# Mutating a minibinder against a fucose-specific lectin

The surface this minibinder covers on its target, a fucose-specific lectin, is a patchwork of strands, loops and a little helix. The strands offer several aromatic side chains, while the loops carry histidines and charged groups. Every structure and binding change described here is a computed prediction rather than a measurement.

Target sequence: MSLKPLPGDDRHPSSALSVTRTESGETYIFYFDLHGNICYLKGSGAGSYGEYSVPIKNDGASTTAVGSINTLTSTLFEKEQVHVYYVQDDQLKAAWWHVHDGEWKTGLINEMEYKVAPGTGISSLGQQELHGKPGDHRLEVYFHDHDNSDKFSVAYYKDKEWHKALVQV

Starting binder: MSKEERERLKALAKKLAKEAEEKGAKTNEAFYEYFKEAGKDYGLTEDEVYFIFTYIAYAESPI

Computed backbone of the complex, before any changes:
Amino acid sequence: MSLKPLPGDDRHPSSALSVTRTESGETYIFYFDLHGNICYLKGSGAGSYGEYSVPIKNDGASTTAVGSINTLTSTLFEKEQVHVYYVQDDQLKAAWWHVHDGEWKTGLINEMEYKVAPGTGISSLGQQELHGKPGDHRLEVYFHDHDNSDKFSVAYYKDKEWHKALVQV
Amino acid sequence: MSKEERERLKALAKKLAKEAEEKGAKTNEAFYEYFKEAGKDYGLTEDEVYFIFTYIAYAESPI
Repeated sequence: MSLKPLPGDDRHPSSALSVTRTESGETYIFYFDLHGNICYLKGSGAGSYGEYSVPIKNDGASTTAVGSINTLTSTLFEKEQVHVYYVQDDQLKAAWWHVHDGEWKTGLINEMEYKVAPGTGISSLGQQELHGKPGDHRLEVYFHDHDNSDKFSVAYYKDKEWHKALVQV
Repeated sequence: MSKEERERLKALAKKLAKEAEEKGAKTNEAFYEYFKEAGKDYGLTEDEVYFIFTYIAYAESPI
């Protein structure tokens, strides 16, 4: 009888990694598996990761996902909402943990079809404010826009919509 | 948290949000303070108060 793989043993050896910790101490290690699916290990930190969850679906997983598996970022929004951003088919994509429904959901940003310059990285921020105001930026994803790659671009969530701007210097 | 517990807290969140609006709450801070105080009558923990607050403030918007 063969032993079952340990959680995370199916990690693509070239996978990007991103770690996000919730305020309650739930620590997520995001990675791509051998098929290009986004997966995570979840634990209490300090090297103890005994929980493994079903991959966040990546419907575009393919051999070309290998070229995208080096682009992954995650952030915390409002204590317990984890957002993960990745690139699929050169487009900026997201999934996020819906605390209130107890499930992962596809990000609205996917509908924007923002194009990322091939081979470039992304980074993200989440705003944790109890005192949010209309117009406040809540989530920001920084990337190189395919059509404006000589400058940084930011996708940001404001007024229940995603917007894109060039980073001003 | 179970699915049943989530649904109970969502229903309570809607009830308390309506009460807060009737009392003139207009900002996230005002809603949060109301939920903290009114939640005492329901024995809510700090985490449960935050759950109902974020439900009202953010959870029904697509992100």

The binder has three helices and a short tail ending at position 63, so higher residue numbers always belong to the target. Each round mutates the parent sequence, meaning the best design so far.

## Round 1: F51M

Phe51, on the binder's third helix, rests against target Val99 and His100, with a backbone hydrogen bond to the histidine. What happens to binding if we go with F51M?

Result: Predicted binding gets weaker, and the parent sequence stays. The mutant has no reliable modelled placement, but flexible methionine may be a poor substitute for a flat ring.

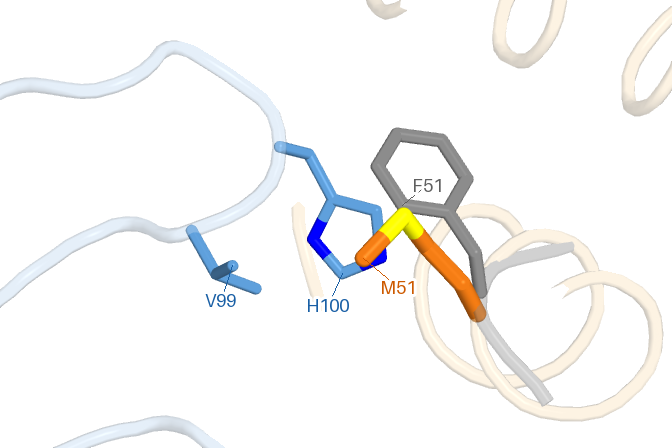
F51M beside target Val99 and His100, with the old side chain in gray, the new one in orange and target residues in blue. The close-ups each come from a single predicted structure, whose polar contacts are dashed; a bond that most other predictions lack is treated as absent in the text.

## Round 2: F51W

Tryptophan puts a larger ring where Phe51 meets target Val99 and His100. Would F51W be a step backward?

Result: No, the prediction is more like standing still, so Phe51 stays. Trp51 keeps the His100 interactions but loses Val99, and the extra bulk apparently adds little.

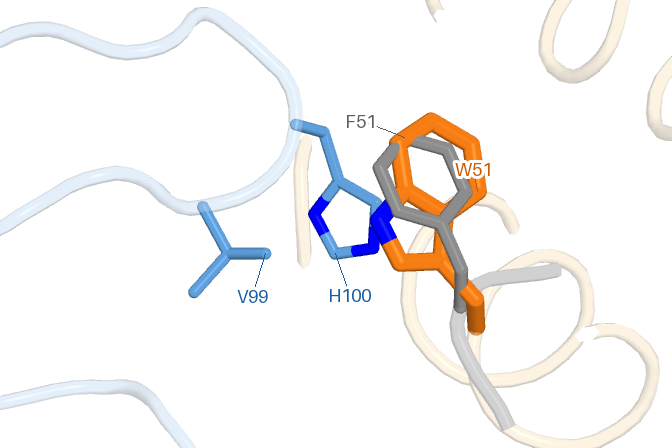
F51W beside target Val99 and His100.

## Round 3: F51W, F53W, Y55F and S61H

On the third helix, Phe51 and Tyr55 both touch target His100, and Phe53 touches Leu130. In the tail, Ser61 meets target Lys160. With F51W, F53W, Y55F and S61H together, which direction would binding move?

Result: Upward, the prediction says, and all four join the parent sequence. His61 adds a hydrogen bond to Lys160, Trp53 trades Leu130 for Pro134, and Trp51 and Phe55 stay on His100. Binder Tyr50 also leaves Leu130. Since F51W alone is neutral, the gain probably involves the other mutations, though none can be singled out.

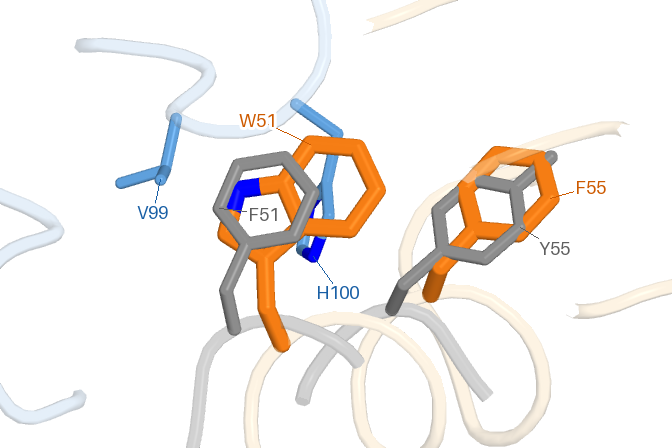
F51W and Y55F beside target Val99 and His100.

## Round 4: K10H

Lys10, on the first helix, lies against target His100 and forms a salt bridge with Asp101. What does K10H do to binding?

Result: Predicted binding gets much weaker, so Lys10 stays. No dependable complex emerges. Histidine is shorter and mostly uncharged, so it probably cannot sustain the salt bridge.

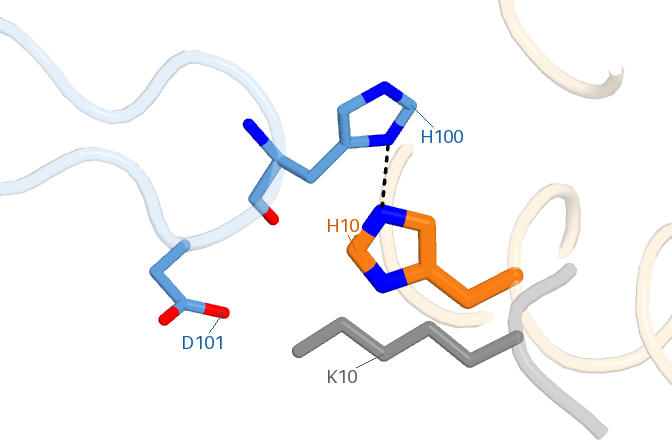
K10H beside target His100 and Asp101.

## Round 5: I63F

At the tail's tip, Ile63 nestles against target His83, Trp96 and Tyr157. Would I63F set this binder back?

Result: No, it is a predicted step forward and enters the parent sequence. Phe63 keeps those neighbors and a backbone hydrogen bond to Leu108, while also reaching Phe77, Gln81 and Leu139. Its backbone now bonds to Tyr157 and Trp162 in place of Trp96. The larger ring seems to fill this aromatic-rich pocket more completely.

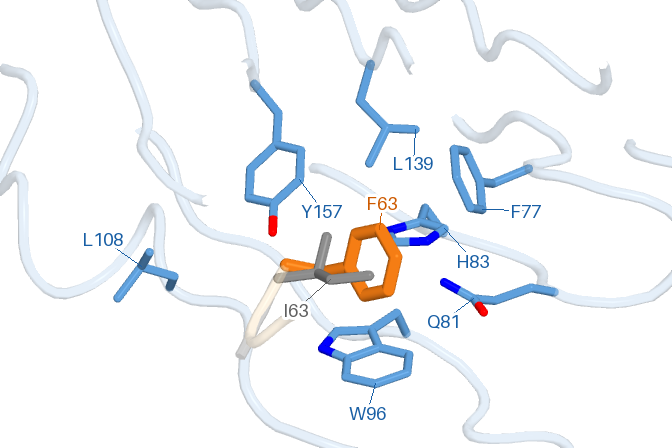
I63F among target Phe77, Gln81, His83, Trp96, Leu108, Leu139 and Tyr157.

## Round 6: T54L

Thr54, on the third helix, hydrogen-bonds to target His100. If the parent sequence acquires T54L, which way does binding move?

Result: Downward in the prediction, and the mutation is dropped. Leu54 touches Glu78 and His100 but has no hydroxyl for the hydrogen bond. Nearby, binder Trp53 gains packing against Glu78 as Tyr58 loses it. Greasy contact apparently fails to replace the polar one.

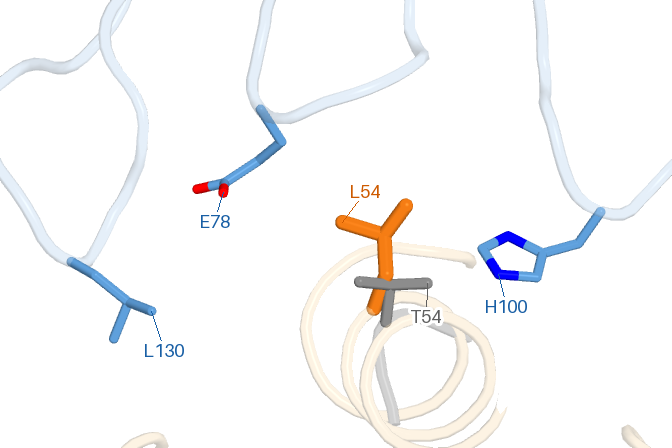
T54L beside target Glu78, His100 and Leu130.

## Round 7: T54V

Valine nearly matches Thr54 in shape, with a methyl replacing the hydroxyl that bonds to target His100. What happens if we go with T54V?

Result: Computed binding gets far weaker, so Thr54 remains. Val54 contacts Glu78 and His100 without the hydrogen bond, and binder Phe63 loses Gln81. With size barely changed, the missing hydroxyl is the likely cause.

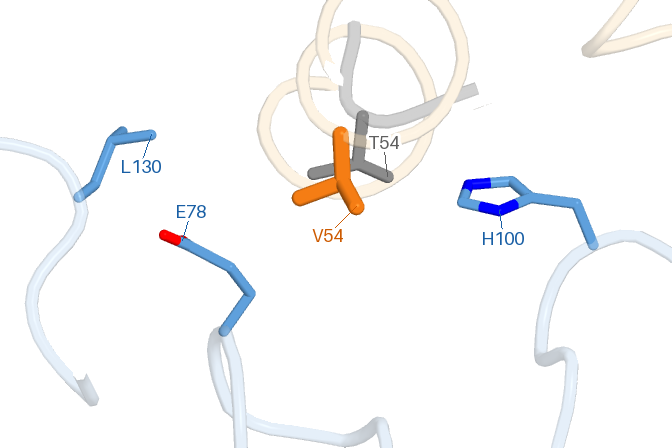
T54V beside target Glu78, His100 and Leu130.

## Round 8: F55L and E60H

Phe55 leans on target His100 and bonds to it through the backbone, while the tail's Glu60 has no steady target partner. Would F55L with E60H be a step backward?

Result: Yes, predicted binding worsens sharply, and neither is kept. Leu55 retains both His100 interactions, His60 only grazes Lys160, and binder Pro62 loses a backbone hydrogen bond to Trp96. These modest changes hardly explain so large a drop. Losing the ring, or the negative charge near Lys160, could contribute.

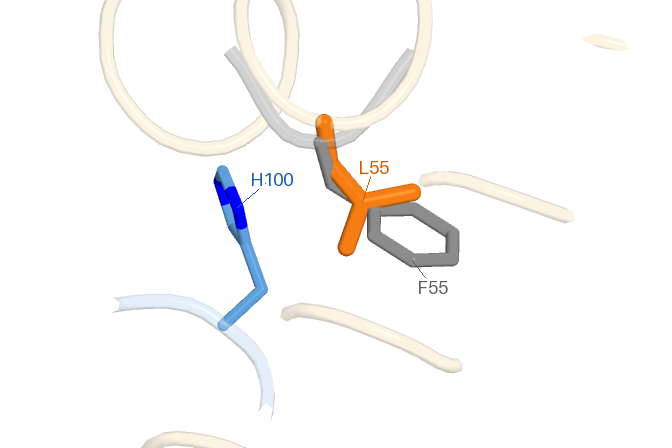
F55L beside target His100.

## Round 9: A57V and P62N

Ala57, on the third helix, makes no lasting target contact. Pro62, in the tail, touches target Leu108 and bonds to Trp96 through its backbone. Where would binding head with A57V and P62N?

Result: Upward, by prediction, and both enter the parent sequence. Val57 still has no steady partner, while Asn62 exchanges proline's contacts for a backbone hydrogen bond to Tyr157. A more flexible tail may settle better, but the contacts leave the gain unexplained, and either mutation could be responsible.

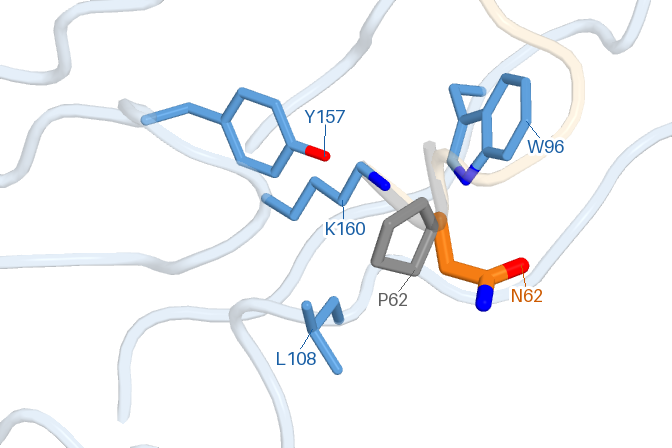
P62N among target Trp96, Leu108, Tyr157 and Lys160.

## Round 10: W51F and F63I

Trp51 now rests on target Val99 and His100, and Phe63 occupies the pocket around Trp96. What happens when W51F and F63I restore the starting residues?

Result: Predicted binding weakens greatly, and the parent sequence stands. Phe51 keeps tryptophan's contacts, but Ile63 loses Phe77, Gln81 and Leu139. Binder Tyr50 and Ala59 regain contacts, apparently without compensating. Rounds 2 and 5 point to position 63 as the likelier cause.

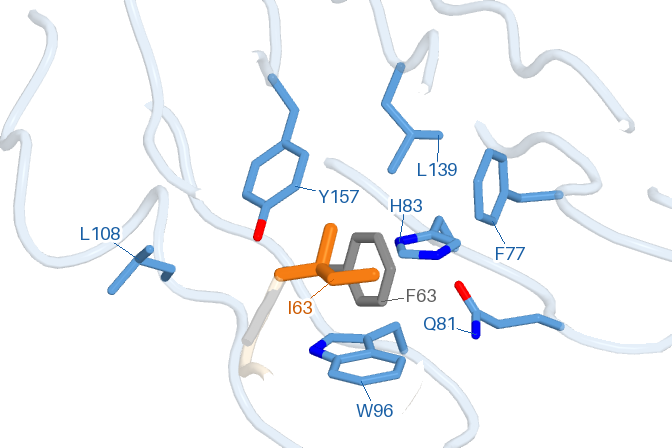
F63I among target Phe77, Gln81, His83, Trp96, Leu108, Leu139 and Tyr157.

## Round 11: E29A, T54K, V57T and F63V

Glu29, on the second helix, and Val57 lack steady target contacts. Thr54 bonds to target His100, and Phe63 sits in the pocket. Would E29A, T54K, V57T and F63V together be a setback?

Result: Yes, a large predicted one, and all are discarded. There is no trustworthy complex to inspect. Removing both the threonine hydroxyl and the pocket-filling ring is a plausible explanation, though the effects cannot be separated.

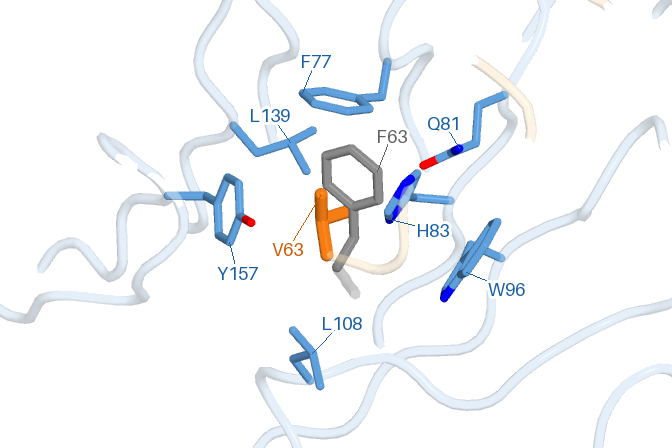
F63V among target Phe77, Gln81, His83, Trp96, Leu108, Leu139 and Tyr157.

## Round 12: R6L, N28R, Y58L and E60D

Arg6, on the first helix, hydrogen-bonds to target Val99's backbone, while Asn28, on the second, has no steady partner. Tyr58, on the third, touches Phe77 and bonds to Glu78. Glu60 now forms a salt bridge with Lys160. Which direction would R6L, N28R, Y58L and E60D take binding?

Result: Steeply downward in the prediction, so none is kept. The binder shifts, and Lys10 loses its Asp101 salt bridge. Leu6 meets Glu80, Arg28 brushes Gly135, and Asp60 holds on to Lys160. Leu58 still packs and adds His137, but cannot hydrogen-bond to Glu78. The lost polar links may have kept the binder aligned.

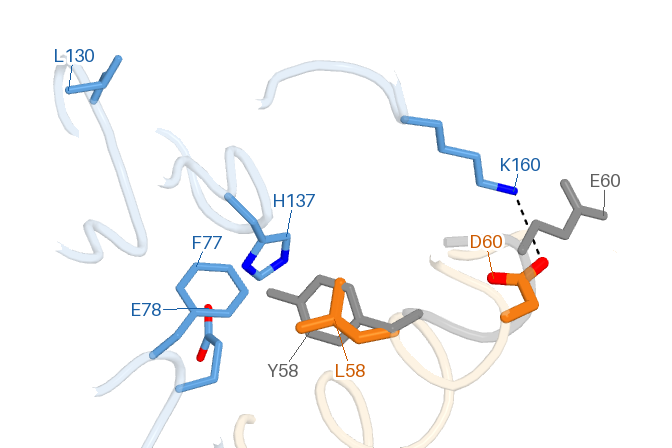
Y58L and E60D among target Phe77, Glu78, Leu130, His137 and Lys160.

## Round 13: F55Y

Phe55 lies against target His100, and tyrosine adds a hydroxyl to its ring. What happens to binding with F55Y?

Result: Nothing really; predicted binding is roughly unchanged, and Phe55 stays. Tyr55 makes the same His100 interactions, while the tail gains packing against Tyr157 and Leu108. The hydroxyl appears dispensable.

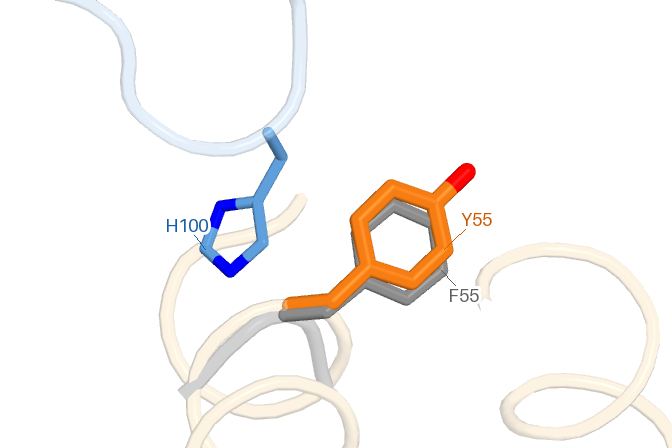
F55Y beside target His100.

## Round 14: T54V

The parent sequence has gained Val57 and Asn62 since round 7, and Thr54 still bonds to target His100. Would T54V be a step backward here?

Result: Yes, modelled binding worsens, and Thr54 is retained. Val54 touches His100 without bonding to it, again suggesting that the hydroxyl matters.

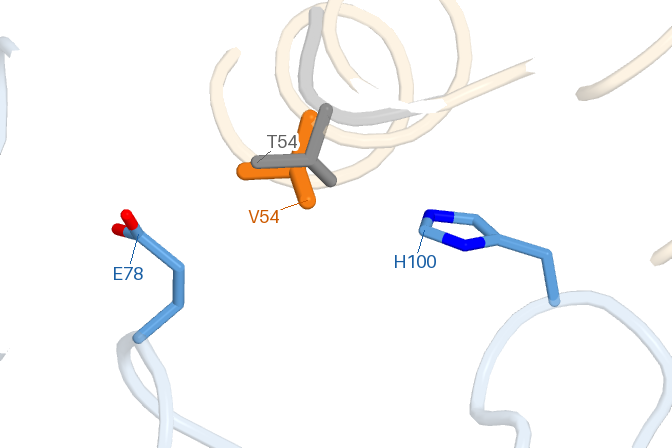
T54V beside target Glu78 and His100.

## Round 15: D47S, W51H, V57I and H61W

On the third helix, Asp47 skims target Lys79, Trp51 covers Val99 and His100, and Val57 has no regular partner. His61 bonds to Tyr157 and touches Lys160. If the parent sequence acquires D47S, W51H, V57I and H61W, where does binding go?

Result: Far downward, the prediction says, and the set is dropped. Without a credible bound structure, the cause is uncertain. His51 offers less hydrophobic surface, and Trp61 may crowd the tail.

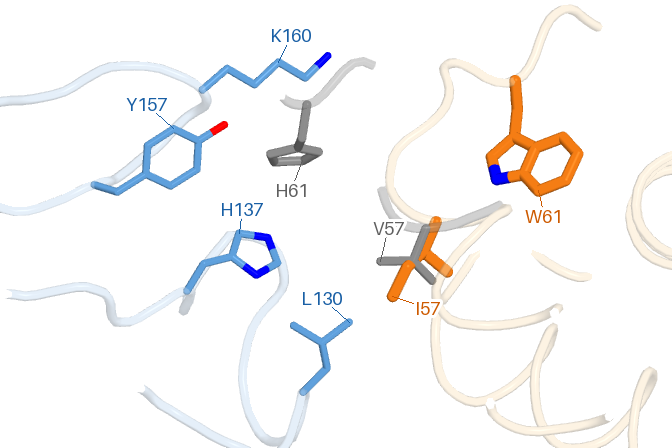
H61W and V57I, overlaid on the parent sequence's pose, near target Leu130, His137, Tyr157 and Lys160.

## Round 16: E60D

Glu60 pairs with target Lys160, and aspartate carries the same charge on a shorter side chain. What happens if we go with E60D?

Result: Predicted binding is about the same, so Glu60 stays. Asp60 keeps the salt bridge and packs against Lys160, while binder Arg6 loses its hydrogen bond to Val99. Either acid seems able to reach the lysine.

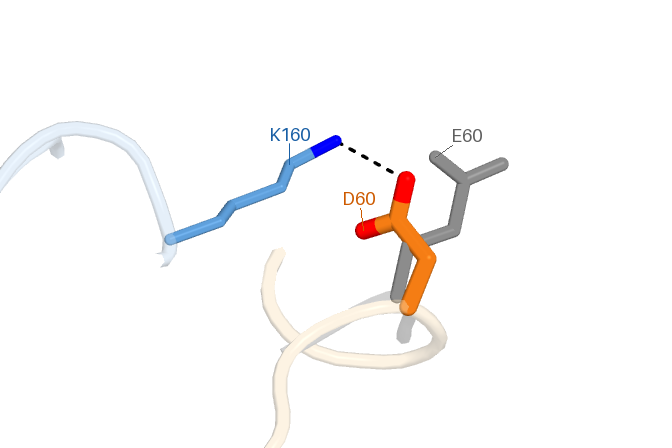
E60D beside target Lys160.

## What this target wants from a binder

The best design comes from round 9 and carries F51W, F53W, Y55F, A57V, S61H, P62N and I63F. It is predicted to bind far better than the start, with a confidently modelled interface.

Final sequence: MSKEERERLKALAKKLAKEAEEKGAKTNEAFYEYFKEAGKDYGLTEDEVYWIWTFIVYAEHNF

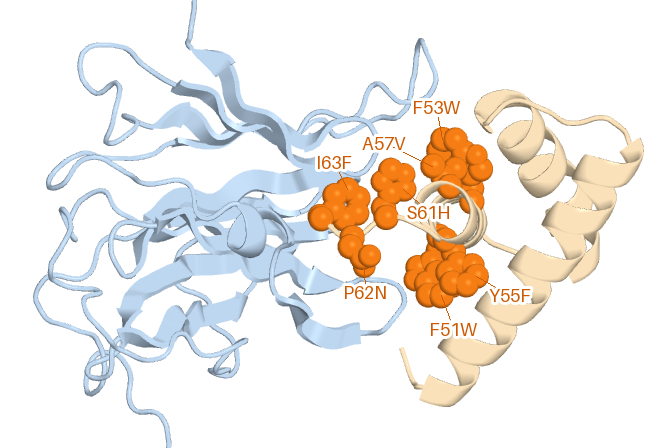
The final complex, with the target in pale blue, the binder in pale orange and side chains that differ from the start as orange spheres.

The predictions favor phenylalanine at binder position 63, filling the pocket around target Phe77, Trp96 and Tyr157. This is the only gain traced to a single mutation.

Around target His100, they favor the hydroxyl of Thr54 and the positive charge of Lys10, which reaches Asp101. Aromatic rings complete this patch: phenylalanine or tryptophan at 51, and phenylalanine or tyrosine at 55.

The supporting contacts are less directly tested. Binder Arg6 bonds to Val99's backbone, Tyr50 and Tyr58 bond to Glu78, His61 and Asn62 bond to Tyr157, and either acid at 60 pairs with Lys160.

The predictions argue against leucine or valine at 54, histidine at 10, methionine at 51 and smaller aliphatic residues at 63. On this surface, added hydrophobic contact appears to help where it fills a pocket and to hurt where it costs the hydrogen bond to His100.